# Side-chain swaps in a nanobody against a DUF2845 protein

The target was a DUF2845 domain-containing protein from Geobacteraceae.

Target sequence: MVRKHSLAGALLMISVVTTGHCADDRDSMRCNNYLISIGSTAGELLARCGEPASGSHREQVTIDGTRHYRTMITAEIEDWIYNFGPNQFQYQVTIKNGRVKKIQSLGYGY

Starting nanobody, numbered sequentially like the target: QVQLVESGGGLVQPGRSLRLSCAASGYTISSKYMAWYRQAPGKQRELVASIFSKGSTFYADSVKGRFTISRDNGKNTVYLQMNSLKPEDTAVYYCNVRYQGYWGQGTQVTVSS

Co-folded model of the target and the binder:
Amino acid sequence: MVRKHSLAGALLMISVVTTGHCADDRDSMRCNNYLISIGSTAGELLARCGEPASGSHREQVTIDGTRHYRTMITAEIEDWIYNFGPNQFQYQVTIKNGRVKKIQSLGYGY
Amino acid sequence: QVQLVESGGGLVQPGRSLRLSCAASGYTISSKYMAWYRQAPGKQRELVASIFSKGSTFYADSVKGRFTISRDNGKNTVYLQMNSLKPEDTAVYYCNVRYQGYWGQGTQVTVSS
């Protein structure tokens, strides 16, 4: 006589796909027939890739100087999101003082 | 030769309004990312407002809700409507083609009793 043990409890495994939420640093972003690299001007970015799908502006304030005197240094930072359609990554381009400082690939676009 | 000419500045009392204009010549602005900057004495130049060619806008927190940037591509002109002016808005205001290096010479705005 074999006694069956009933397994009670469906464990709902909520899988967090960590790889799908990470931004990856890149050296460049391709748009059309051009490659935008770290150090490219924002003017070149606009000329080659057009306006971003969205963008934001912020200021980064750094206190520069010694204990004898201090100077506030303000940098203009813009973060632009490019969307190249559902079969390509979106990219976040960080622009500091008019130059591309950082390029990050995001998830697929729309 | 590219030229941006600001106008509409002046001396006004707090709470009043001004409309700045930036007329471009030698350069077509209809496809350009345009901005207004300001600089008060002893301070760094700061972004006030910007407008993409398709009409999306940005405003600095200090002016949001009071200032409006707009463009008239037929007149090759960008505007800054400044309402509810405060003494801290006192500055020279500059028109600029963002990231292209073209600047106007500025127009003085003074808000004072």

Every structure and binding effect described here came from computation rather than measurement.

## Y33N and S53F

We begin with Y33N in the nanobody's CDR1 and S53F in CDR2, a pair the calculation strongly disfavored. In the starting design, our reference, Y33 hydrogen-bonded to target E78 and lay against target W80, while S53 held target E51 through both side chain and backbone. The variant had no reliable binding mode. One swap removed a ring and the other a hydroxyl, so either could have been responsible.

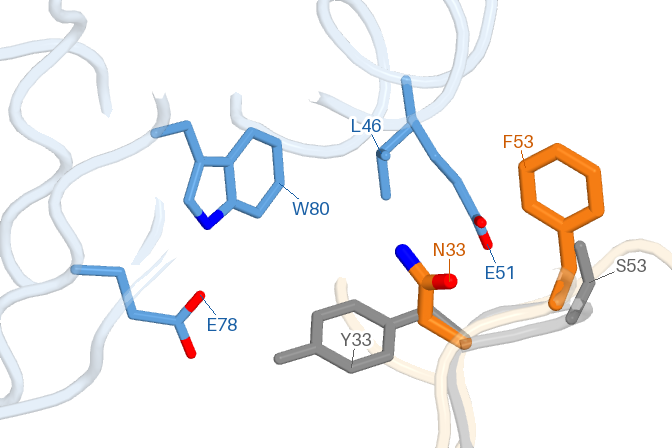
Y33N and S53F laid onto the earlier pose near target E51, E78 and W80, with old side chains gray, new ones orange and target residues blue. Each close-up shows one of several predicted models, with close polar atoms joined by dashes; the discussion ignores those that don't recur across predictions.

## Y33S

With Y33S alone, predicted affinity decreased. Serine kept a hydroxyl, but the complex could no longer be modelled with confidence. Presumably so short a side chain could neither carry that hydroxyl out to target E78 nor cover W80.

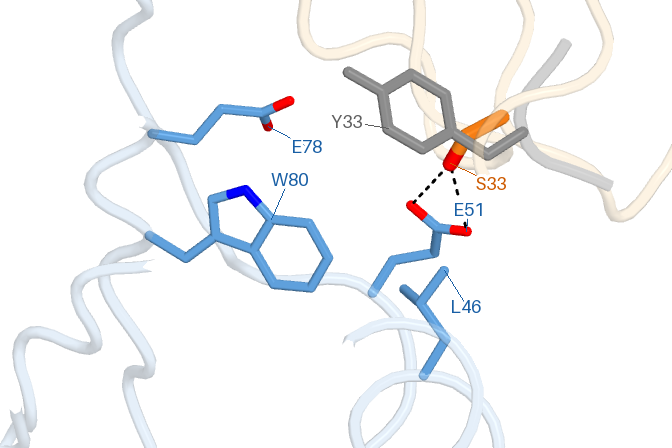
Y33S with target L46, E51, E78 and W80.

## Y33G

Y33G was also disfavored by the calculation. Glycine left no side chain to meet target E78 or W80, and the nanobody's placement was again uncertain. Taken with serine, this suggested that tyrosine's reach and ring mattered.

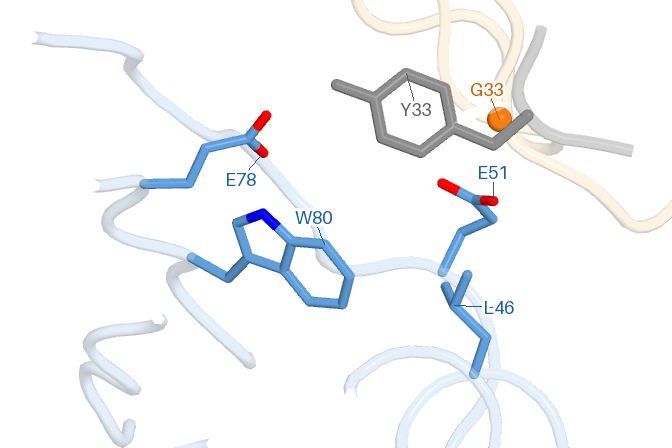
Y33G with target L46, E51, E78 and W80.

## F58W

Moving to CDR2, F58W left predicted affinity essentially unchanged. Phenylalanine had rested against H57, on a strand of the target. Tryptophan kept that contact and added a hydrogen bond to the H57 backbone. Notice that an extra bond brought no clear gain, so the reference kept F58.

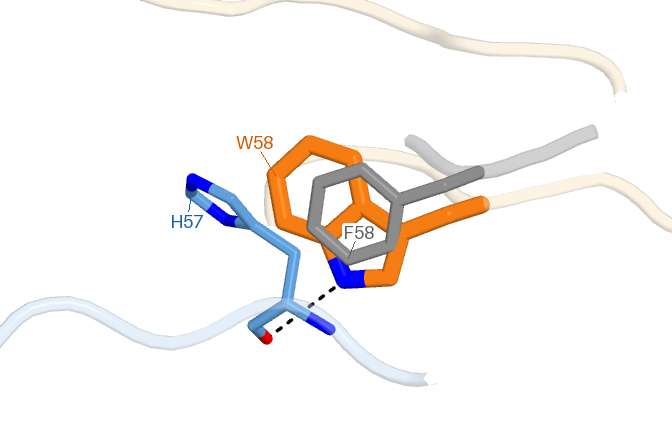
F58W beside target H57.

## Y99K

In CDR3, Y99K decreased predicted affinity sharply. Tyrosine had nestled among target A42, L46, W80 and G98 while hydrogen-bonding to E78. You might expect lysine to suit that glutamate, but no dependable pose emerged. A flexible, charged chain was probably a poor substitute for a ring in this largely nonpolar spot.

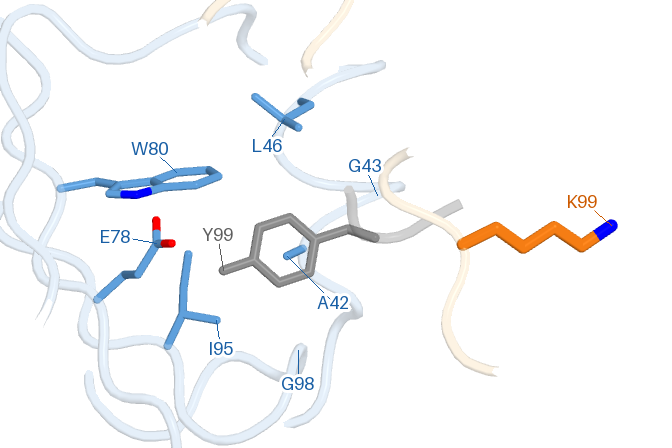
Y99K laid onto the earlier pose among target A42, L46, E78, W80 and G98.

## F58N

Back in CDR2, F58N was strongly favored by the calculation and became the reference. Where phenylalanine had contacted target H57, asparagine lay against both S56 and H57. In this model the binder's F52 also reached target G55 and W80, besides E51 and P52. Perhaps a compact, neutral amide let the loop settle against the strand better than either aromatic ring had.

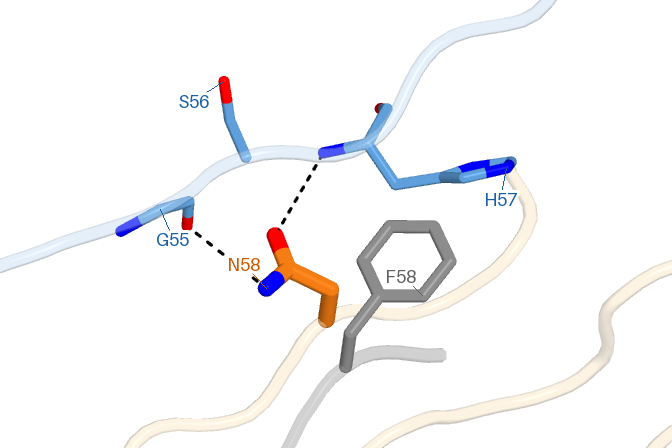
F58N alongside target G55, S56 and H57.

## F52H and Y99F

Against this new reference, F52H in CDR2 with Y99F in CDR3 produced a large decrease in predicted affinity. The nanobody took a different pose. H52 left target E51, P52 and G55 for A42, E78 and W80, hydrogen-bonding to E78. F99, lacking the hydroxyl that had bonded to E78, moved to target P52, S54, G55 and S56, still touching W80.

The two positions had roughly traded places. Losing the hydroxyl may have loosened the original arrangement, but neither swap was tested alone.

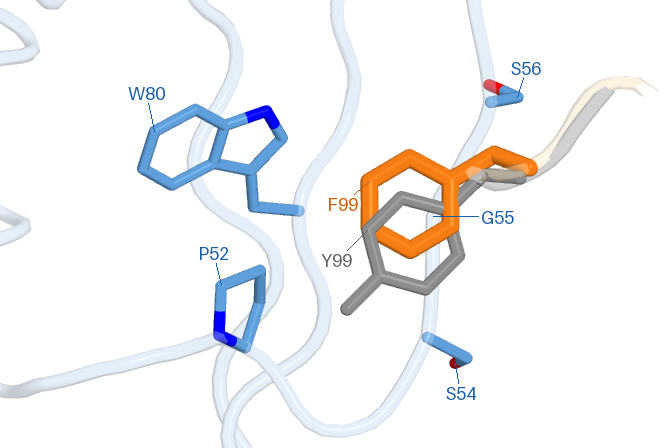
Y99F with the old binder laid onto the new pose, near target P52, S54, G55, S56 and W80.

## N58E

The calculation disfavored N58E. Glutamate touched target S56 and H57 just as asparagine had, so the contacts did not explain the loss. Its extra length, or its negative charge facing an already acidic surface, may have counted against it.

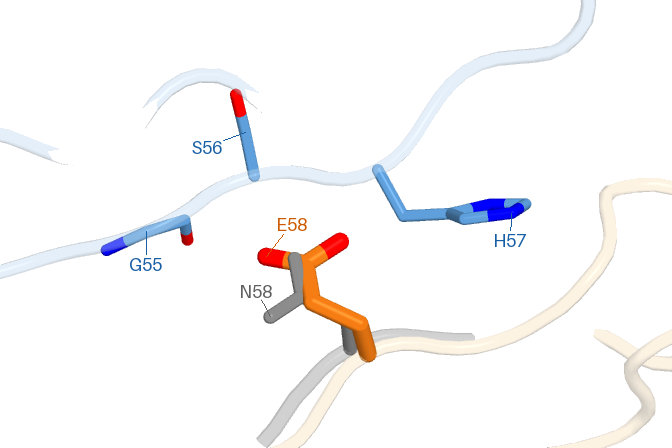
N58E alongside target G55, S56 and H57.

## Y33E

Predicted affinity decreased steeply with Y33E, and no trustworthy pose remained. Tyrosine had lain against target E78 and W80 and hydrogen-bonded to the former. Glutamate gave up the ring and would have brought one carboxylate toward another, plausibly adding repulsion to the lost contact.

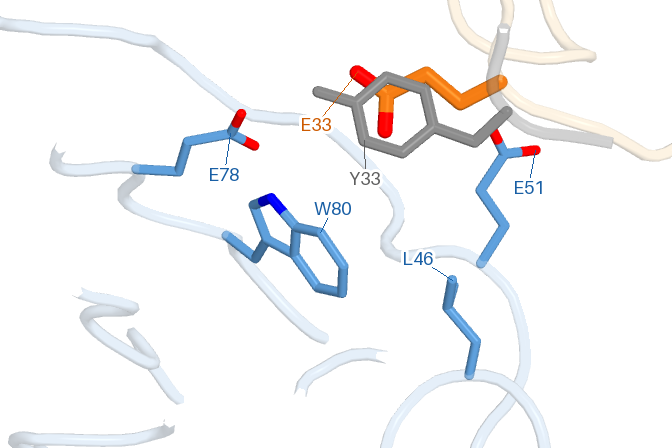
Y33E with target L46, E51, E78 and W80.

## F52M and R98L

Next came F52M in CDR2 with R98L in CDR3, and the calculation disfavored them heavily. F52 had covered target E51, P52, G55 and W80, while the binder's R98 formed salt bridges with target E76 and E78. The variant could not be placed reliably. Methionine lacked the flat ring and leucine the positive charge, though their separate costs remained unknown.

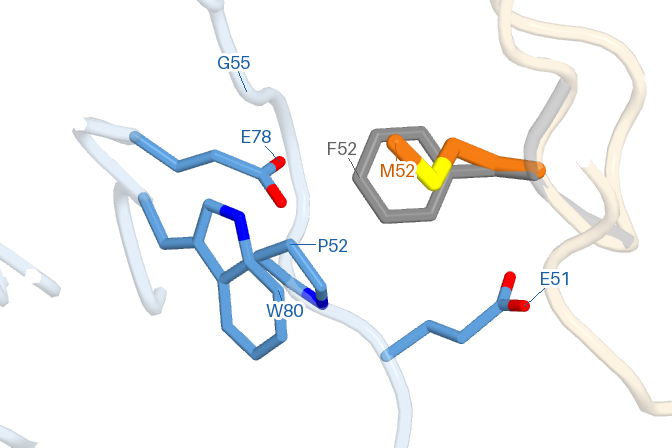
F52M laid onto the earlier pose near target E51, P52, G55, E78 and W80.

## S53H and Q100N

Combining S53H in CDR2 with Q100N in CDR3 greatly decreased predicted affinity and left the binding mode unresolved. S53 had been hydrogen-bonded to target E51, whereas Q100 only grazed target G43 and L46. That made the bulky histidine the likelier cause, although this step could not establish it.

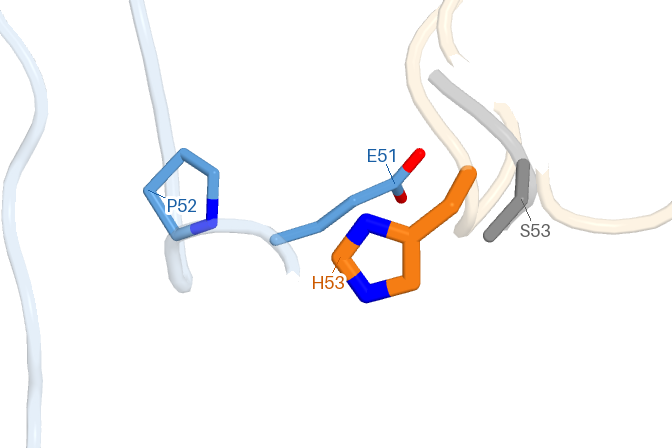
S53H laid onto the earlier pose beside target E51 and P52.

## S31N and R98K

With S31N in CDR1 and R98K in CDR3, predicted affinity increased, and both swaps joined N58 in the reference. Asparagine, like serine, only brushed target E51. Lysine preserved arginine's salt bridges to target E76 and E78, as you would expect of another long, positive side chain.

In this model the binder's N58 also hydrogen-bonded to the backbone of target G55. The contacts at the swapped positions were unchanged, so they did not explain the gain, and neither swap could be credited alone.

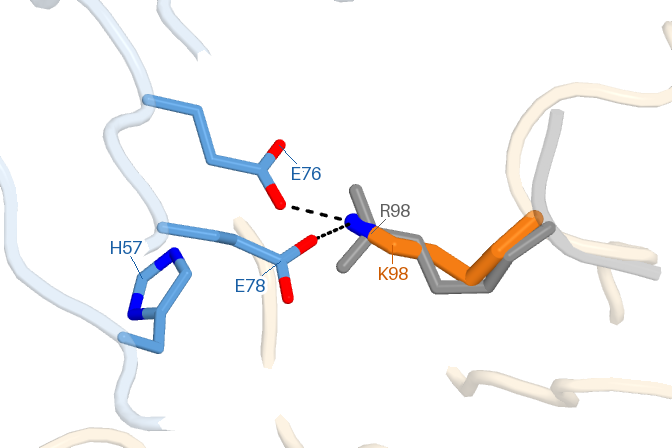
R98K with target H57, E76 and E78.

## F52V and N58D

Two CDR2 swaps, F52V and N58D, were strongly disfavored relative to that reference, and no convincing pose was found. Valine offered much less surface for target P52 and W80. Aspartate kept asparagine's size but added a negative charge and lacked the amide NH that could donate a bond to the target's G55 backbone. Either change might have unsettled the loop.

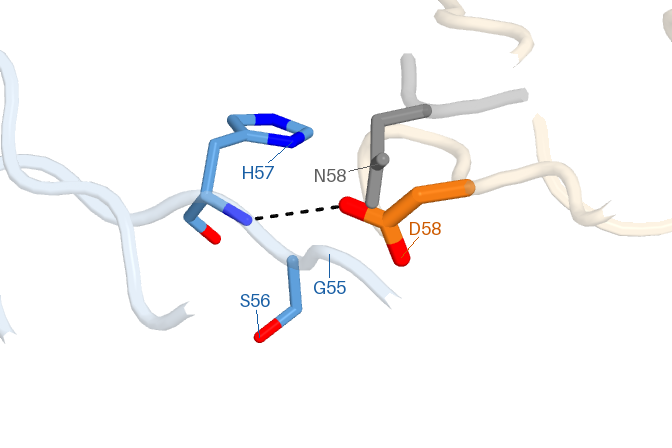
N58D alongside target G55, S56 and H57.

## M34S and Q100Y

A large decrease in predicted affinity followed M34S in CDR1 with Q100Y in CDR3. M34 had no persistent contact with the target, and Q100 merely skimmed target G43 and L46, yet the variant's pose was uncertain. The old contacts told us little here. Position 34 usually points into a nanobody's core, so serine may have weakened the loop's support, or tyrosine may have crowded the target's helix.

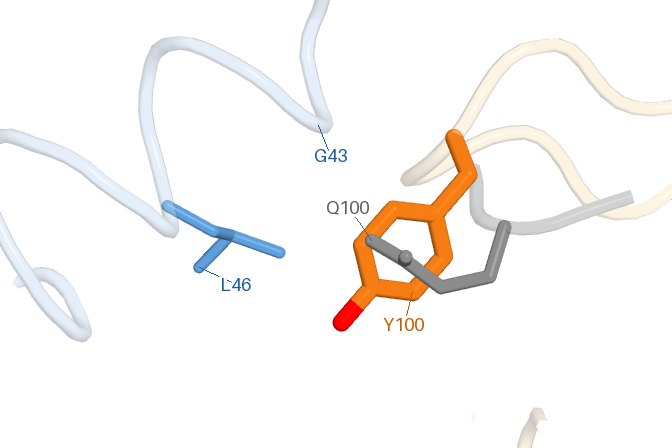
Q100Y near target G43 and L46.

## F52K and N58T

The calculation also strongly disfavored F52K with N58T, leaving this CDR2 variant without a credible pose. Lysine might have paired with target E51, but it sacrificed the ring that covered P52, G55 and W80. Threonine, though small and neutral, branches close to the backbone and may not have reproduced asparagine's bond to target G55. The two effects could not be separated.

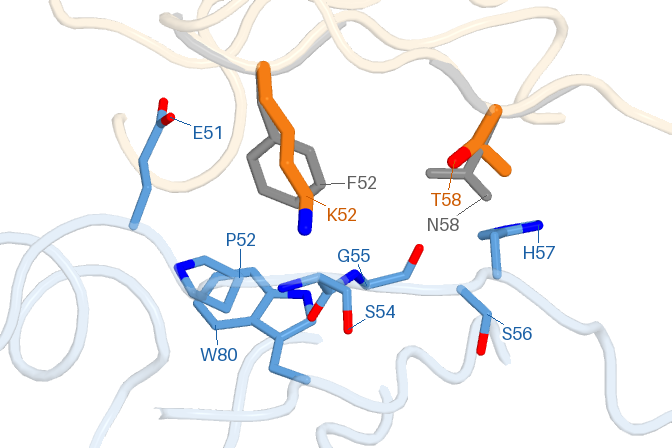
F52K and N58T laid onto the earlier pose near target E51, P52, G55, S56, H57 and W80.

## S53T and Y99R

For S53T in CDR2 with Y99R in CDR3, predicted affinity decreased markedly, with no well-defined complex. Threonine retained a hydroxyl for target E51 but added a methyl group. Arginine put a charge where tyrosine had met target A42, L46, W80 and G98. The earlier lysine result pointed toward position 99, without clearing threonine.

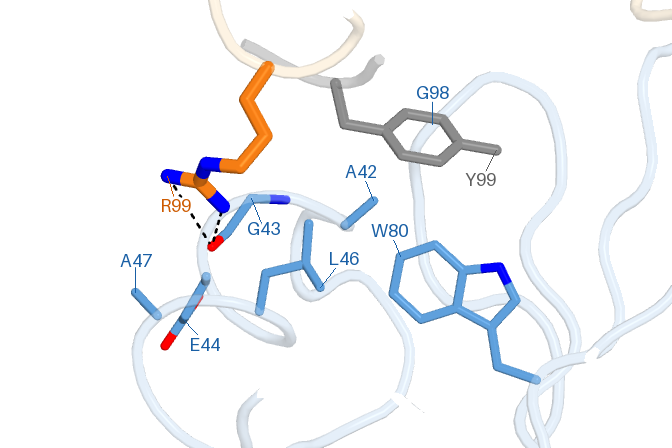
Y99R among target A42, G43, L46, W80 and G98.

## The resulting design

The best design carried S31N, F58N and R98K. The calculation favored it strongly over the start, and its interface was modelled with confidence.

Final nanobody: QVQLVESGGGLVQPGRSLRLSCAASGYTISNKYMAWYRQAPGKQRELVASIFSKGSTNYADSVKGRFTISRDNGKNTVYLQMNSLKPEDTAVYYCNVKYQGYWGQGTQVTVSS

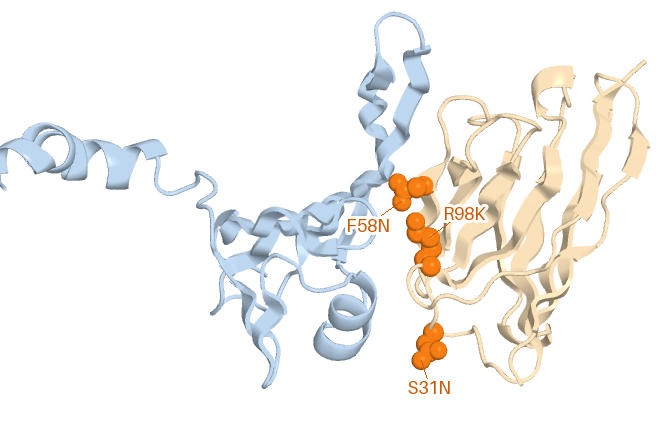
The whole final complex, with the target pale blue, the binder pale orange and the side chains changed from the start as orange spheres.

## What this target wants

So what did the predictions favor? They favored tyrosines at binder positions 33 and 99, each offering a ring to target W80 and a hydrogen bond to E78, with Y99 also covering A42 and L46. At 58 they preferred a compact, neutral asparagine along target G55 to H57, over aromatic rings or glutamate.

The best model also had phenylalanine at 52 against target P52 and W80, a small serine at 53 bonding to E51, and a positive side chain at 98 bridging E76 and E78. These positions changed only in paired swaps, so their individual requirements were less certain.

The framework contributed too, though it was never varied. Binder Y37 hydrogen-bonded to target E76, Q44 bonded to the T74 backbone, and L47 rested against H57. Binder E46 sat near the like-charged target E59, a possible liability.

The predictions argued against shrinking Y33, putting glutamate at 33 or 58, and trading Y99 for a positive charge. Even on this acidic surface, they favored keeping the aromatic rings around target W80.